A binder for this site has to satisfy two kinds of chemistry at once. Aromatic and aliphatic side chains, which favor being buried, lie among lysine, arginine, aspartate and glutamate, which need water or a polar partner. The target is a DUF3016 domain-containing protein from a Gammaproteobacteria bacterium, and the binder is a 113-residue nanobody. All structures and binding changes here are computed, and none has been checked by experiment.

Target sequence: MRAIRNGIILVLLLGIAGLAEAKRTEFLVNLENNTILTSSGKPPSIEAVAQAIRAAGASQAYPWTASGGDSGVLQLTTLVRNKHTVVVNVTFDTKTYGIRYASSINMNYKNKAGIGKEIIHPFYNDWVALLKQGIDAELQKL

Starting nanobody: DVQLVESGGGLVQPGGSLRLSCAASESILSGYSIAWYRQGPGEQRELVAVILGDGVPTYADSVKGRFTISRDNAKNMVYLLMSNLRPEDTAVYYCNRLNGRPWGQGTQVTVSS

Predicted structure:
């Protein structure tokens, strides 16, 4: 639906410090081809991988709600302070997983066609990096 | 390019407390996620605590309930209050922007009886 105008408070902060706000975007990072490492040293079942991803998402400071999972794809959504919505697709099998941007609300996402790159608020890259760290920790338990 | 300077380390007995400080230039600390890492002797550097750009903290399991990360935007400082210190907390502690480079020199914390 919408990340709502309560994010406008952030816009007010941007209005005076326009040059400083230019530093508030980064190239969007997709975290692909992450090897699944377990303490057992054995490949986990695909169901165990899916559960590790759900558990990691739920335990984040801003929890991710999971949906899907039937075809080796979980869609994870987080809503931060009723202002920012981020959706990622986590693709996985028994050996690797990847985290790719799907959509967002109020994250200043832009596809810069001239450079073939996507940019986004740095919080996206931070939240996804911590999600990855959480997934790796849950997978390690297997 | 912002330099982050760690301080506040020292020698402390088990059960003791220290507060580490991370000083940054005014222009970067607000709105960025700042992390404390540590590296023990012969070990890989590990994440200890993060304060997200909006002020929300998160902690590694090994330090939950004992360490507190906080931010003072007016002073452009991030702190790590370490309580109930144990010998295994002995390490060089570094602060950086989450996923940032380069690393500073760090500050040594030694916990010994």
């Amino acid at each position: 639906m919408r990340a709502i105008r309560n994010g406008i408070i952030l816009v007010l902060l941007l209005g005076i410090a326009g040059l400083a706000e230019a530093k508030r975007t980064e190239f969007l990072v997709n975290l692909e081809n992450n090897t699944i490492l377990t303490s057992s040293g054995k490949p986990p079942s695909i169901e165990a991988v899916a559960q590790a991803i759900r558990a990691a998402g739920a335990s984040q400071a801003y929890p991710w709600t999971a949906s899907g999972g039937d075809s080796g794809v979980l869609q994870l959504t987080t809503l931060v302070r009723n202002k920012h919505t981020v959706v990622v697709n986590v693709t996985f099998d028994t050996k690797t997983y990847g985290i790719r941007y799907a959509s967002s609300i109020n994250m200043n996402y832009k596809n810069k066609a001239g450079i073939g790159k996507e940019i986004i608020h740095p919080f996206y890259n931070d939240w996804v990096a911590l999600l990855k760290q959480g997934i790796d920790a849950e997978l390690q338990k297997l | 390019d912002v330099q982050l300077v760690e301080s506040g380390g020292g020698l402390v007995q088990p059960g003791g407390s220290l507060r580490l400080s991370c000083a940054a230039s005014e222009s970067i600390l607000s709105g960025y996620s700042i992390a404390w890492y540590r590296q023990g002797p012969g070990e890989q550097r590990e994440l200890v605590a993060v304060i997200l750009g909006d002020g929300v903290p998160t902690y590694a399991d090994s330090v939950k309930g004992r360490f507190t990360i906080s931010r003072d935007n007016a002073k452009n400082m991030v702190y790590l209050l370490m309580s109930n210190l144990r010998p295994e907390d002995t390490a060089v502690y570094y602060c950086n922007r989450l996923n940032g480079r380069p690393w500073g020199q760090g500050t040594q914390v030694t916990v010994s009886s």

Residues are numbered sequentially along each chain, without an antibody numbering scheme. At the start, the binder's Ser33 in CDR1 hydrogen-bonds to target Asp126, and framework Leu47 rests on target Gln133. CDR2 meets the target's loop residues Tyr62 and Arg81, while CDR3 reaches Glu26 and the helical residues Asp126 and Leu130. Each trial swaps binder residues in the current lead, initially this design, and is compared with it.

Trial 1 combines L52Y and R97D. The binder's Leu52 lies against target Tyr62, and its Arg97 forms a salt bridge with target Glu26. According to the structural model, the pair greatly decreases binding, leaving no reliable pose. Aspartate would face Glu26 with a like charge, a plausible cause, though the larger tyrosine may contribute.

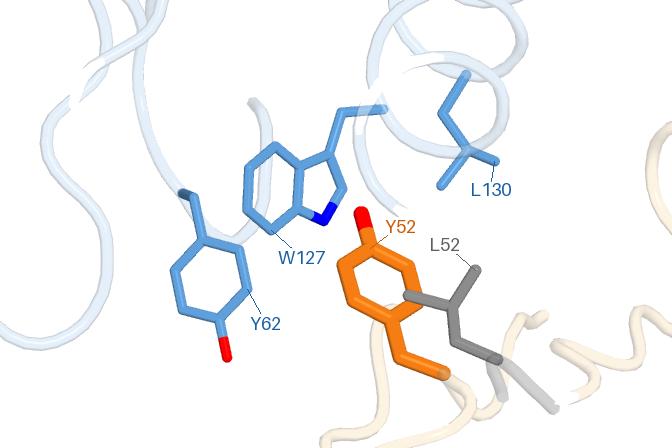
L52Y beside target Tyr62, Trp127 and Leu130, with the old side chain in gray, the new one in orange and target residues in blue. Dashes in these pictures mark polar contacts in a single prediction; the description keeps to bonds found in a majority of the models.

Trial 2 makes S30R, G31F and D54E. Ser30 has no steady partner, and Gly31 grazes target Arg24 and Phe123. Asp54 hydrogen-bonds to target Tyr62, forms a salt bridge with Arg81 and nestles against both. With these swaps in place, the binder is expected to bind far worse and cannot be placed confidently. Glutamate's extra carbon may misalign the charge, or the new arginine may repel target Lys23 and Arg24.

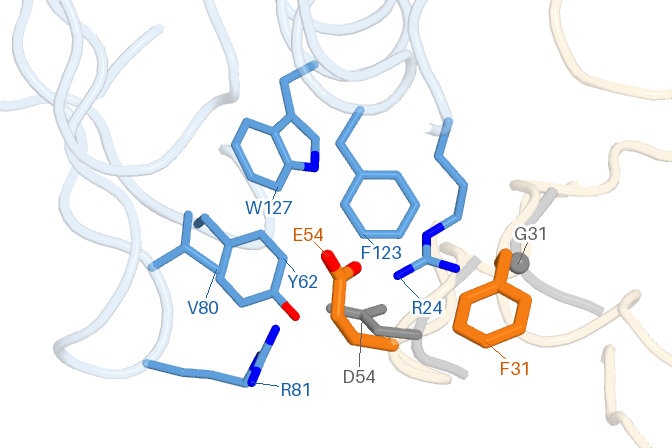
D54E and G31F with target Arg24, Tyr62, Arg81 and Phe123.

Trial 3 tries L29Y, G31F and P57T. Leu29 and Pro57 make no lasting target contact, and Gly31 has only its light touch. The prediction classes this variant as affinity-enhancing, and it becomes the current lead. The pose shifts, Tyr29 leans on target Lys23, and Phe31 settles against Lys23, Arg24, Pro122 and Phe123, while Thr57 stays clear. Aromatic rings suit proline, phenylalanine and the long carbon stems of basic residues, which probably explains the gain, although no swap is isolated.

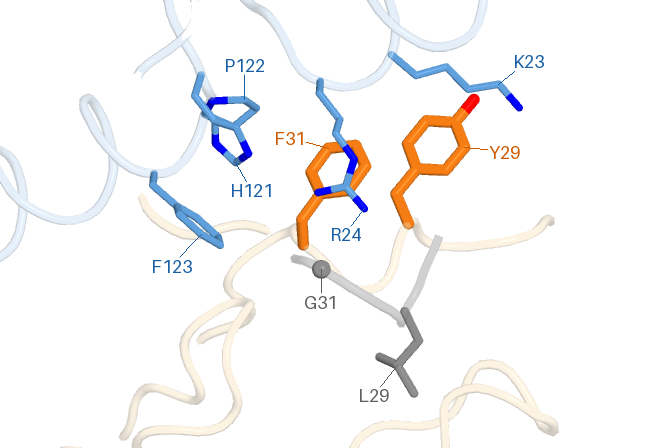
G31F and L29Y with target Lys23, Arg24, Pro122 and Phe123.

Trial 4 is G53L alone, at a glycine that just brushes target Phe123. In the model, it seems to diminish affinity sharply, and no dependable complex forms. There may be no room for leucine, or CDR2 may need a backbone shape that glycine adopts more easily.

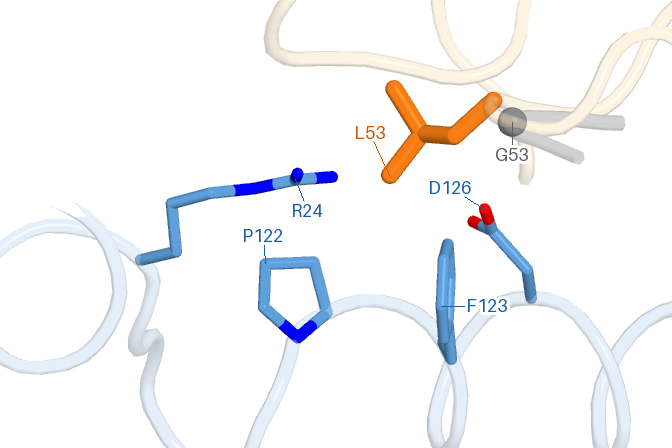
G53L near target Pro122, Phe123 and Asp126.

Trial 5 brings Y29H, L52Q and D54E. Tyr29 rests on target Lys23, Asp54 holds Tyr62 and Arg81, and Leu52 now skims Tyr62, Asp126, Trp127 and Leu130. The model predicts a large decrease in binding, with no settled pose. Glutamine puts a polar group in mostly hydrophobic surroundings, and D54E is again a suspect, but their effects cannot be separated.

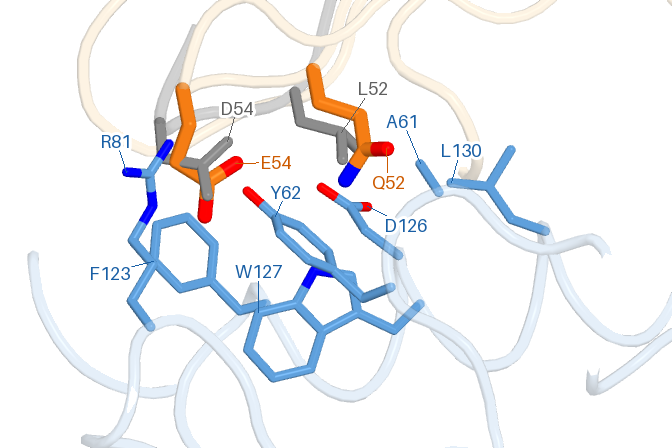
D54E and L52Q with target Tyr62, Arg81, Trp127 and Leu130.

Trial 6 pairs I34M with N99V. Ile34 has no regular target contact, and Asn99 only grazes target Ala129. With both in place, the binder is predicted to bind better and takes over as the current lead. Val99 sits against target Asn125 and Asp126, while Met34 still has no partner. Elsewhere, the binder's Tyr32 meets target Pro122, and Ser33 adds a backbone hydrogen bond to Asp126. Better seating of CDR1 may be the benefit, and either swap could cause it.

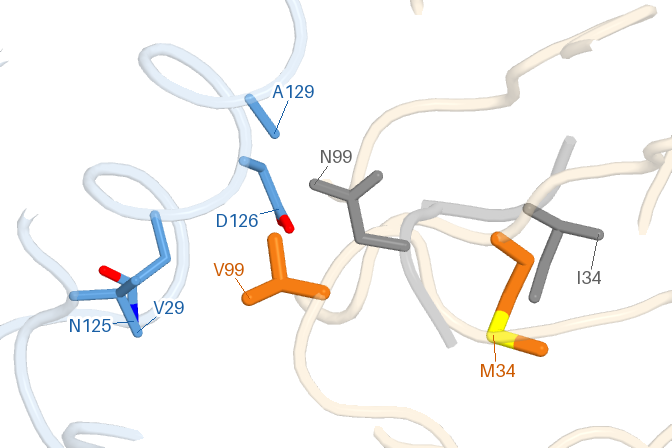
N99V and I34M with target Asn125, Asp126 and Ala129.

Trial 7 makes Y29I, F31Y and L98R. Tyr29 touches target Lys23, Phe31 covers Lys23, Pro122 and Phe123, and Leu98 lies across Asp126 and Leu130. The computed verdict is strongly affinity-reducing, and the pose becomes uncertain. Arginine could in principle pair with Asp126, but it also brings charge beside Leu130, and both CDR1 contacts are altered at the same time.

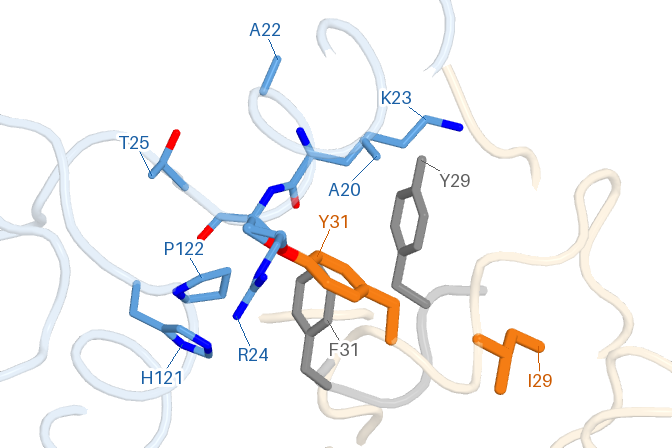
F31Y and Y29I with target Lys23, Arg24 and Pro122.

Trial 8 combines F31L, S33R and L98F. Phe31 and Leu98 have the same partners as before, and Ser33 grips target Asp126 through hydrogen bonds and close contact. These swaps seem to cut predicted affinity steeply, with no trustworthy placement. Arginine complements the aspartate's charge but may be too long for a spot where serine fits closely. The two hydrophobic swaps could also spoil the fit.

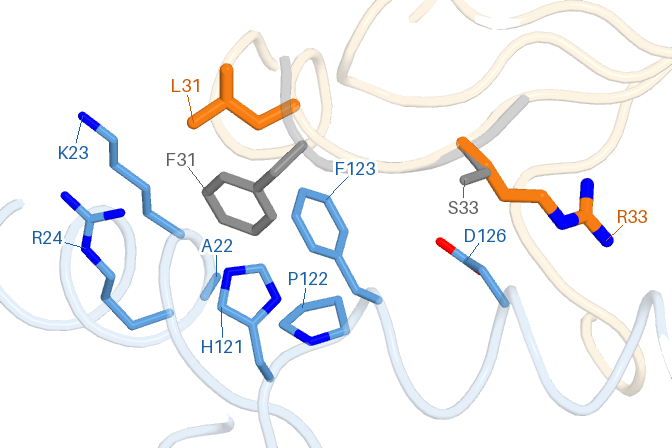
F31L and S33R, laid onto the earlier design's pose, with target Lys23, Pro122, Phe123 and Asp126.

Trial 9 tries G53M and D54N, changing the glycine near target Phe123 and the aspartate that holds Tyr62 and Arg81. According to the model, binding falls a long way and the complex is unresolved. Added bulk and lost charge are both reasonable explanations.

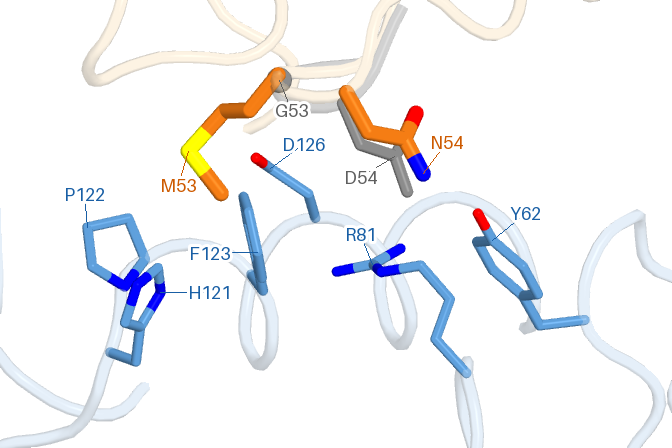
D54N and G53M, laid onto the earlier design's pose, with target Tyr62, Arg81 and Phe123.

Trial 10 isolates D54N, at that same contact with target Tyr62 and Arg81. With only this swap, the binder is expected to bind much worse, again without a credible pose. Asparagine keeps roughly the size of aspartate and can hydrogen-bond, but it cannot form a salt bridge. The negative charge therefore appears important.

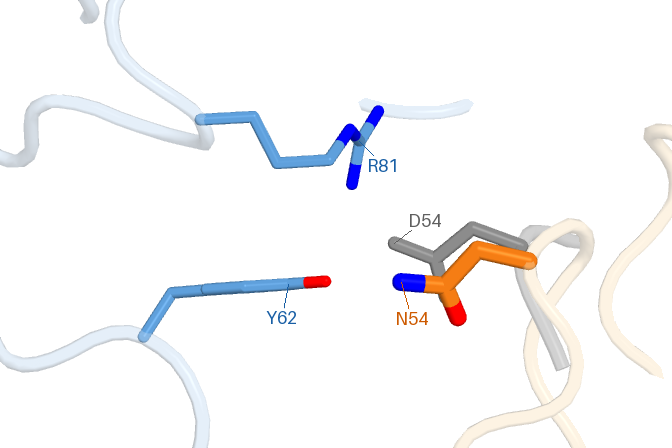
D54N, laid onto the earlier design's pose, with target Tyr62 and Arg81.

Trial 11 is V56L, where valine only just reaches target Ala61 and Tyr62. The model classes it as affinity-enhancing, and it joins the current lead. The pose shifts, and Leu56 makes fuller contact with both residues. Its longer reach probably closes a gap over the methyl group and aromatic ring.

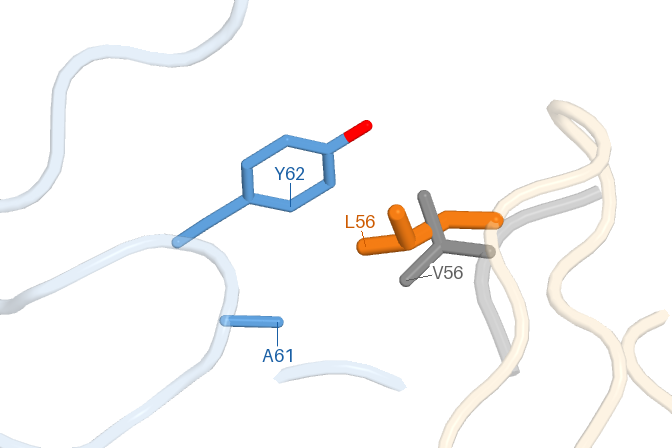
V56L beside target Ala61 and Tyr62.

Trial 12 makes S30D, T58V and V99S. Ser30 has no consistent partner, Thr58 brushes target Ala61, and Val99 rests on Asn125 and Asp126. The trio seems to enhance modelled affinity and is carried forward. In a shifted pose, Asp30 grazes target Arg24, Val58 still brushes Ala61, and Ser99 lightly touches Ala129. These faint contacts do not explain the gain, though a negative charge near Arg24 may help. Val99's contacts appear dispensable.

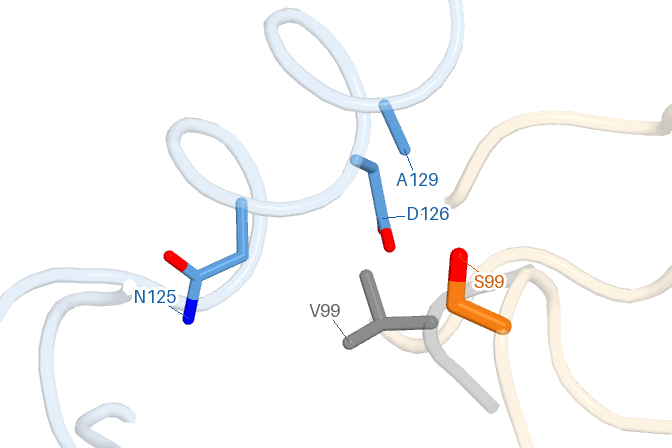
V99S with target Asn125, Asp126 and Ala129.

Trial 13 pairs R97E with L98K. Arg97 bridges to target Glu26, and Leu98 covers Asp126 and Leu130. The structural model shows a large drop in binding and no convincing pose. As in trial 1, an acid replaces the partner of Glu26, so repulsion is likely, though lysine beside Leu130 may also be costly.

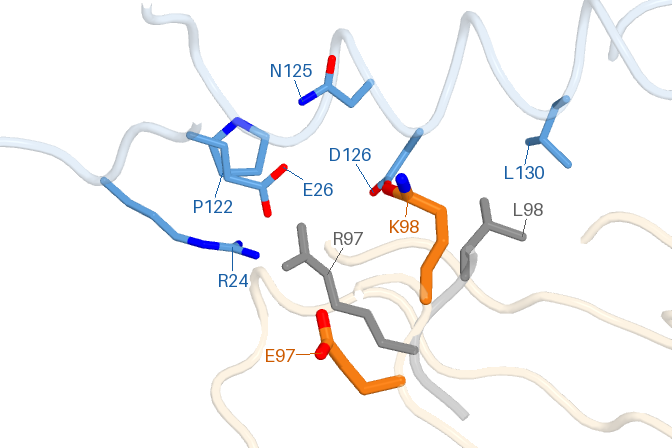
L98K and R97E with target Glu26, Asp126 and Leu130.

Trial 14 is the reversion F31G, removing the ring that lies against target Lys23, Arg24, Pro122 and Phe123. With glycine back, the binder is predicted to bind far worse and loses its defined pose. This single swap is good evidence that the current lead depends on Phe31, presumably to fill that patch.

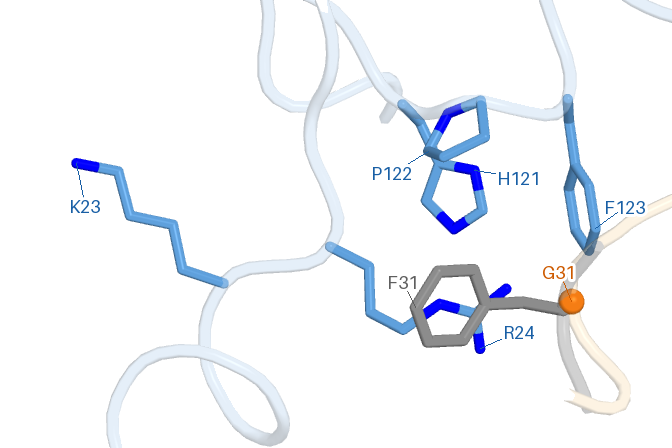
F31G with target Lys23, Arg24, Pro122 and Phe123.

Trial 15 tries Y29A and L56S. Tyr29 by now both touches and hydrogen-bonds to target Lys23, while Leu56 covers Ala61 and Tyr62. The prediction is strongly affinity-reducing, with the placement in doubt. Both side chains shrink, probably giving up contact in two loops at once.

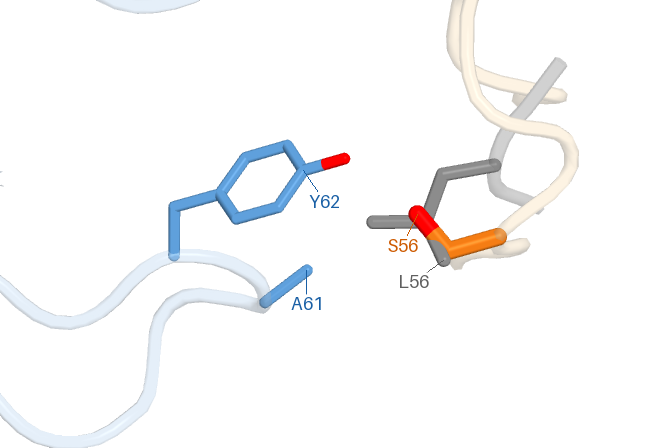
L56S beside target Ala61 and Tyr62.

Trial 16 combines Y29L, F31G and L56G, at the residues that engage target Lys23, the Pro122 and Phe123 patch, and Ala61 and Tyr62. Together they seem to weaken computed affinity severely, and no firm pose emerges. F31G alone already does this, so little is learned about the other two.

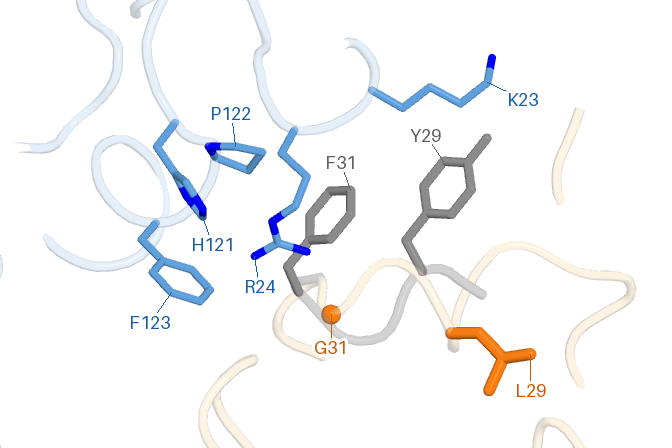
F31G and Y29L with target Lys23, Arg24, Pro122 and Phe123.

Trial 17 makes Y29I, G53V and L98T. Tyr29 holds target Lys23, Gly53 skims Phe123, and Leu98 spans Asp126 and Leu130. According to the model, binding decreases greatly and the binder finds no clear position. Valine may meet the same difficulty as leucine at position 53, while isoleucine cannot make tyrosine's side-chain hydrogen bond and threonine offers less hydrophobic surface.

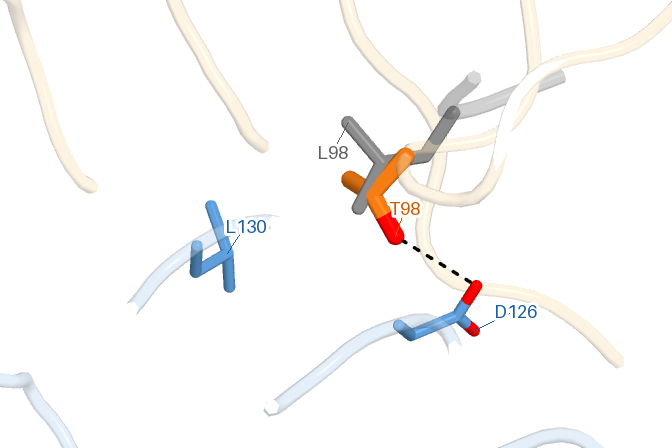
L98T beside target Asp126 and Leu130.

Trial 18 brings F31W, V50F and L52Y. Phe31 fills its usual patch, Val50 grazes target Leu130, and Leu52 rests on Tyr62. With these larger rings in place, the binder is expected to bind far worse, although a pose survives. Trp31 keeps the same partners, Phe50 presses on target Leu130, and Tyr52 reaches Ala61, Tyr62, Trp127 and Leu130, but Tyr29 loses its packing against Lys23. The added bulk may disturb the overall fit, so broader contact need not be better contact.

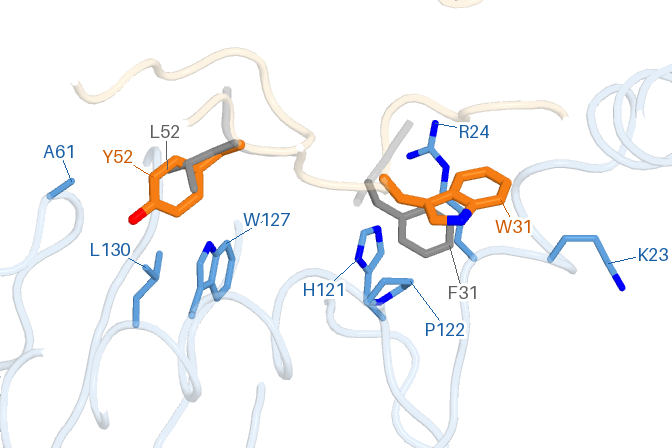
F31W and L52Y, with the old binder laid onto the new pose, near target Lys23, Arg24, Trp127 and Leu130.

The best design is the one from trial 12, which differs from the start by L29Y, S30D, G31F, I34M, V56L, P57T, T58V and N99S. It is predicted to bind far better than the starting nanobody, and its interface is modelled with confidence.

Final nanobody: DVQLVESGGGLVQPGGSLRLSCAASESIYDFYSMAWYRQGPGEQRELVAVILGDGLTVYADSVKGRFTISRDNAKNMVYLLMSNLRPEDTAVYYCNRLSGRPWGQGTQVTVSS

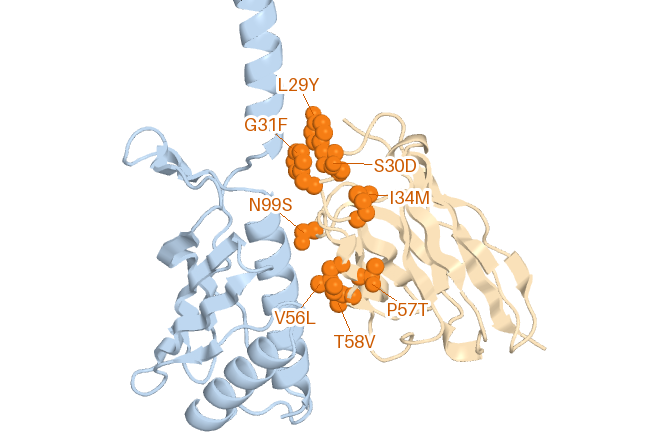
The final complex, with the target in pale blue, the binder in pale orange and side chains that differ from the start as orange spheres.

For this target, the predictions favor hydrophobic contact framed by well-matched charges. Single swaps give the clearest support to four binder positions: phenylalanine at 31 over target Lys23, Arg24, Pro122 and Phe123; glycine at 53; aspartate at 54 against Tyr62 and Arg81; and leucine at 56 over Ala61 and Tyr62.

Combined swaps suggest, less firmly, keeping Tyr29 for target Lys23, a small hydrogen-bonding Ser33 for Asp126, a positive Arg97 for Glu26, and leucines at 52 and 98 for Tyr62 and Leu130. The binder's Tyr32 and Leu47 also contribute contacts but are never varied, while positions 30, 34, 57, 58 and 99 accept change. The models argue against stripping the ring from 31, adding bulk at 53, neutralizing 54, placing an acid opposite Glu26, or crowding several larger aromatics into the interface at once.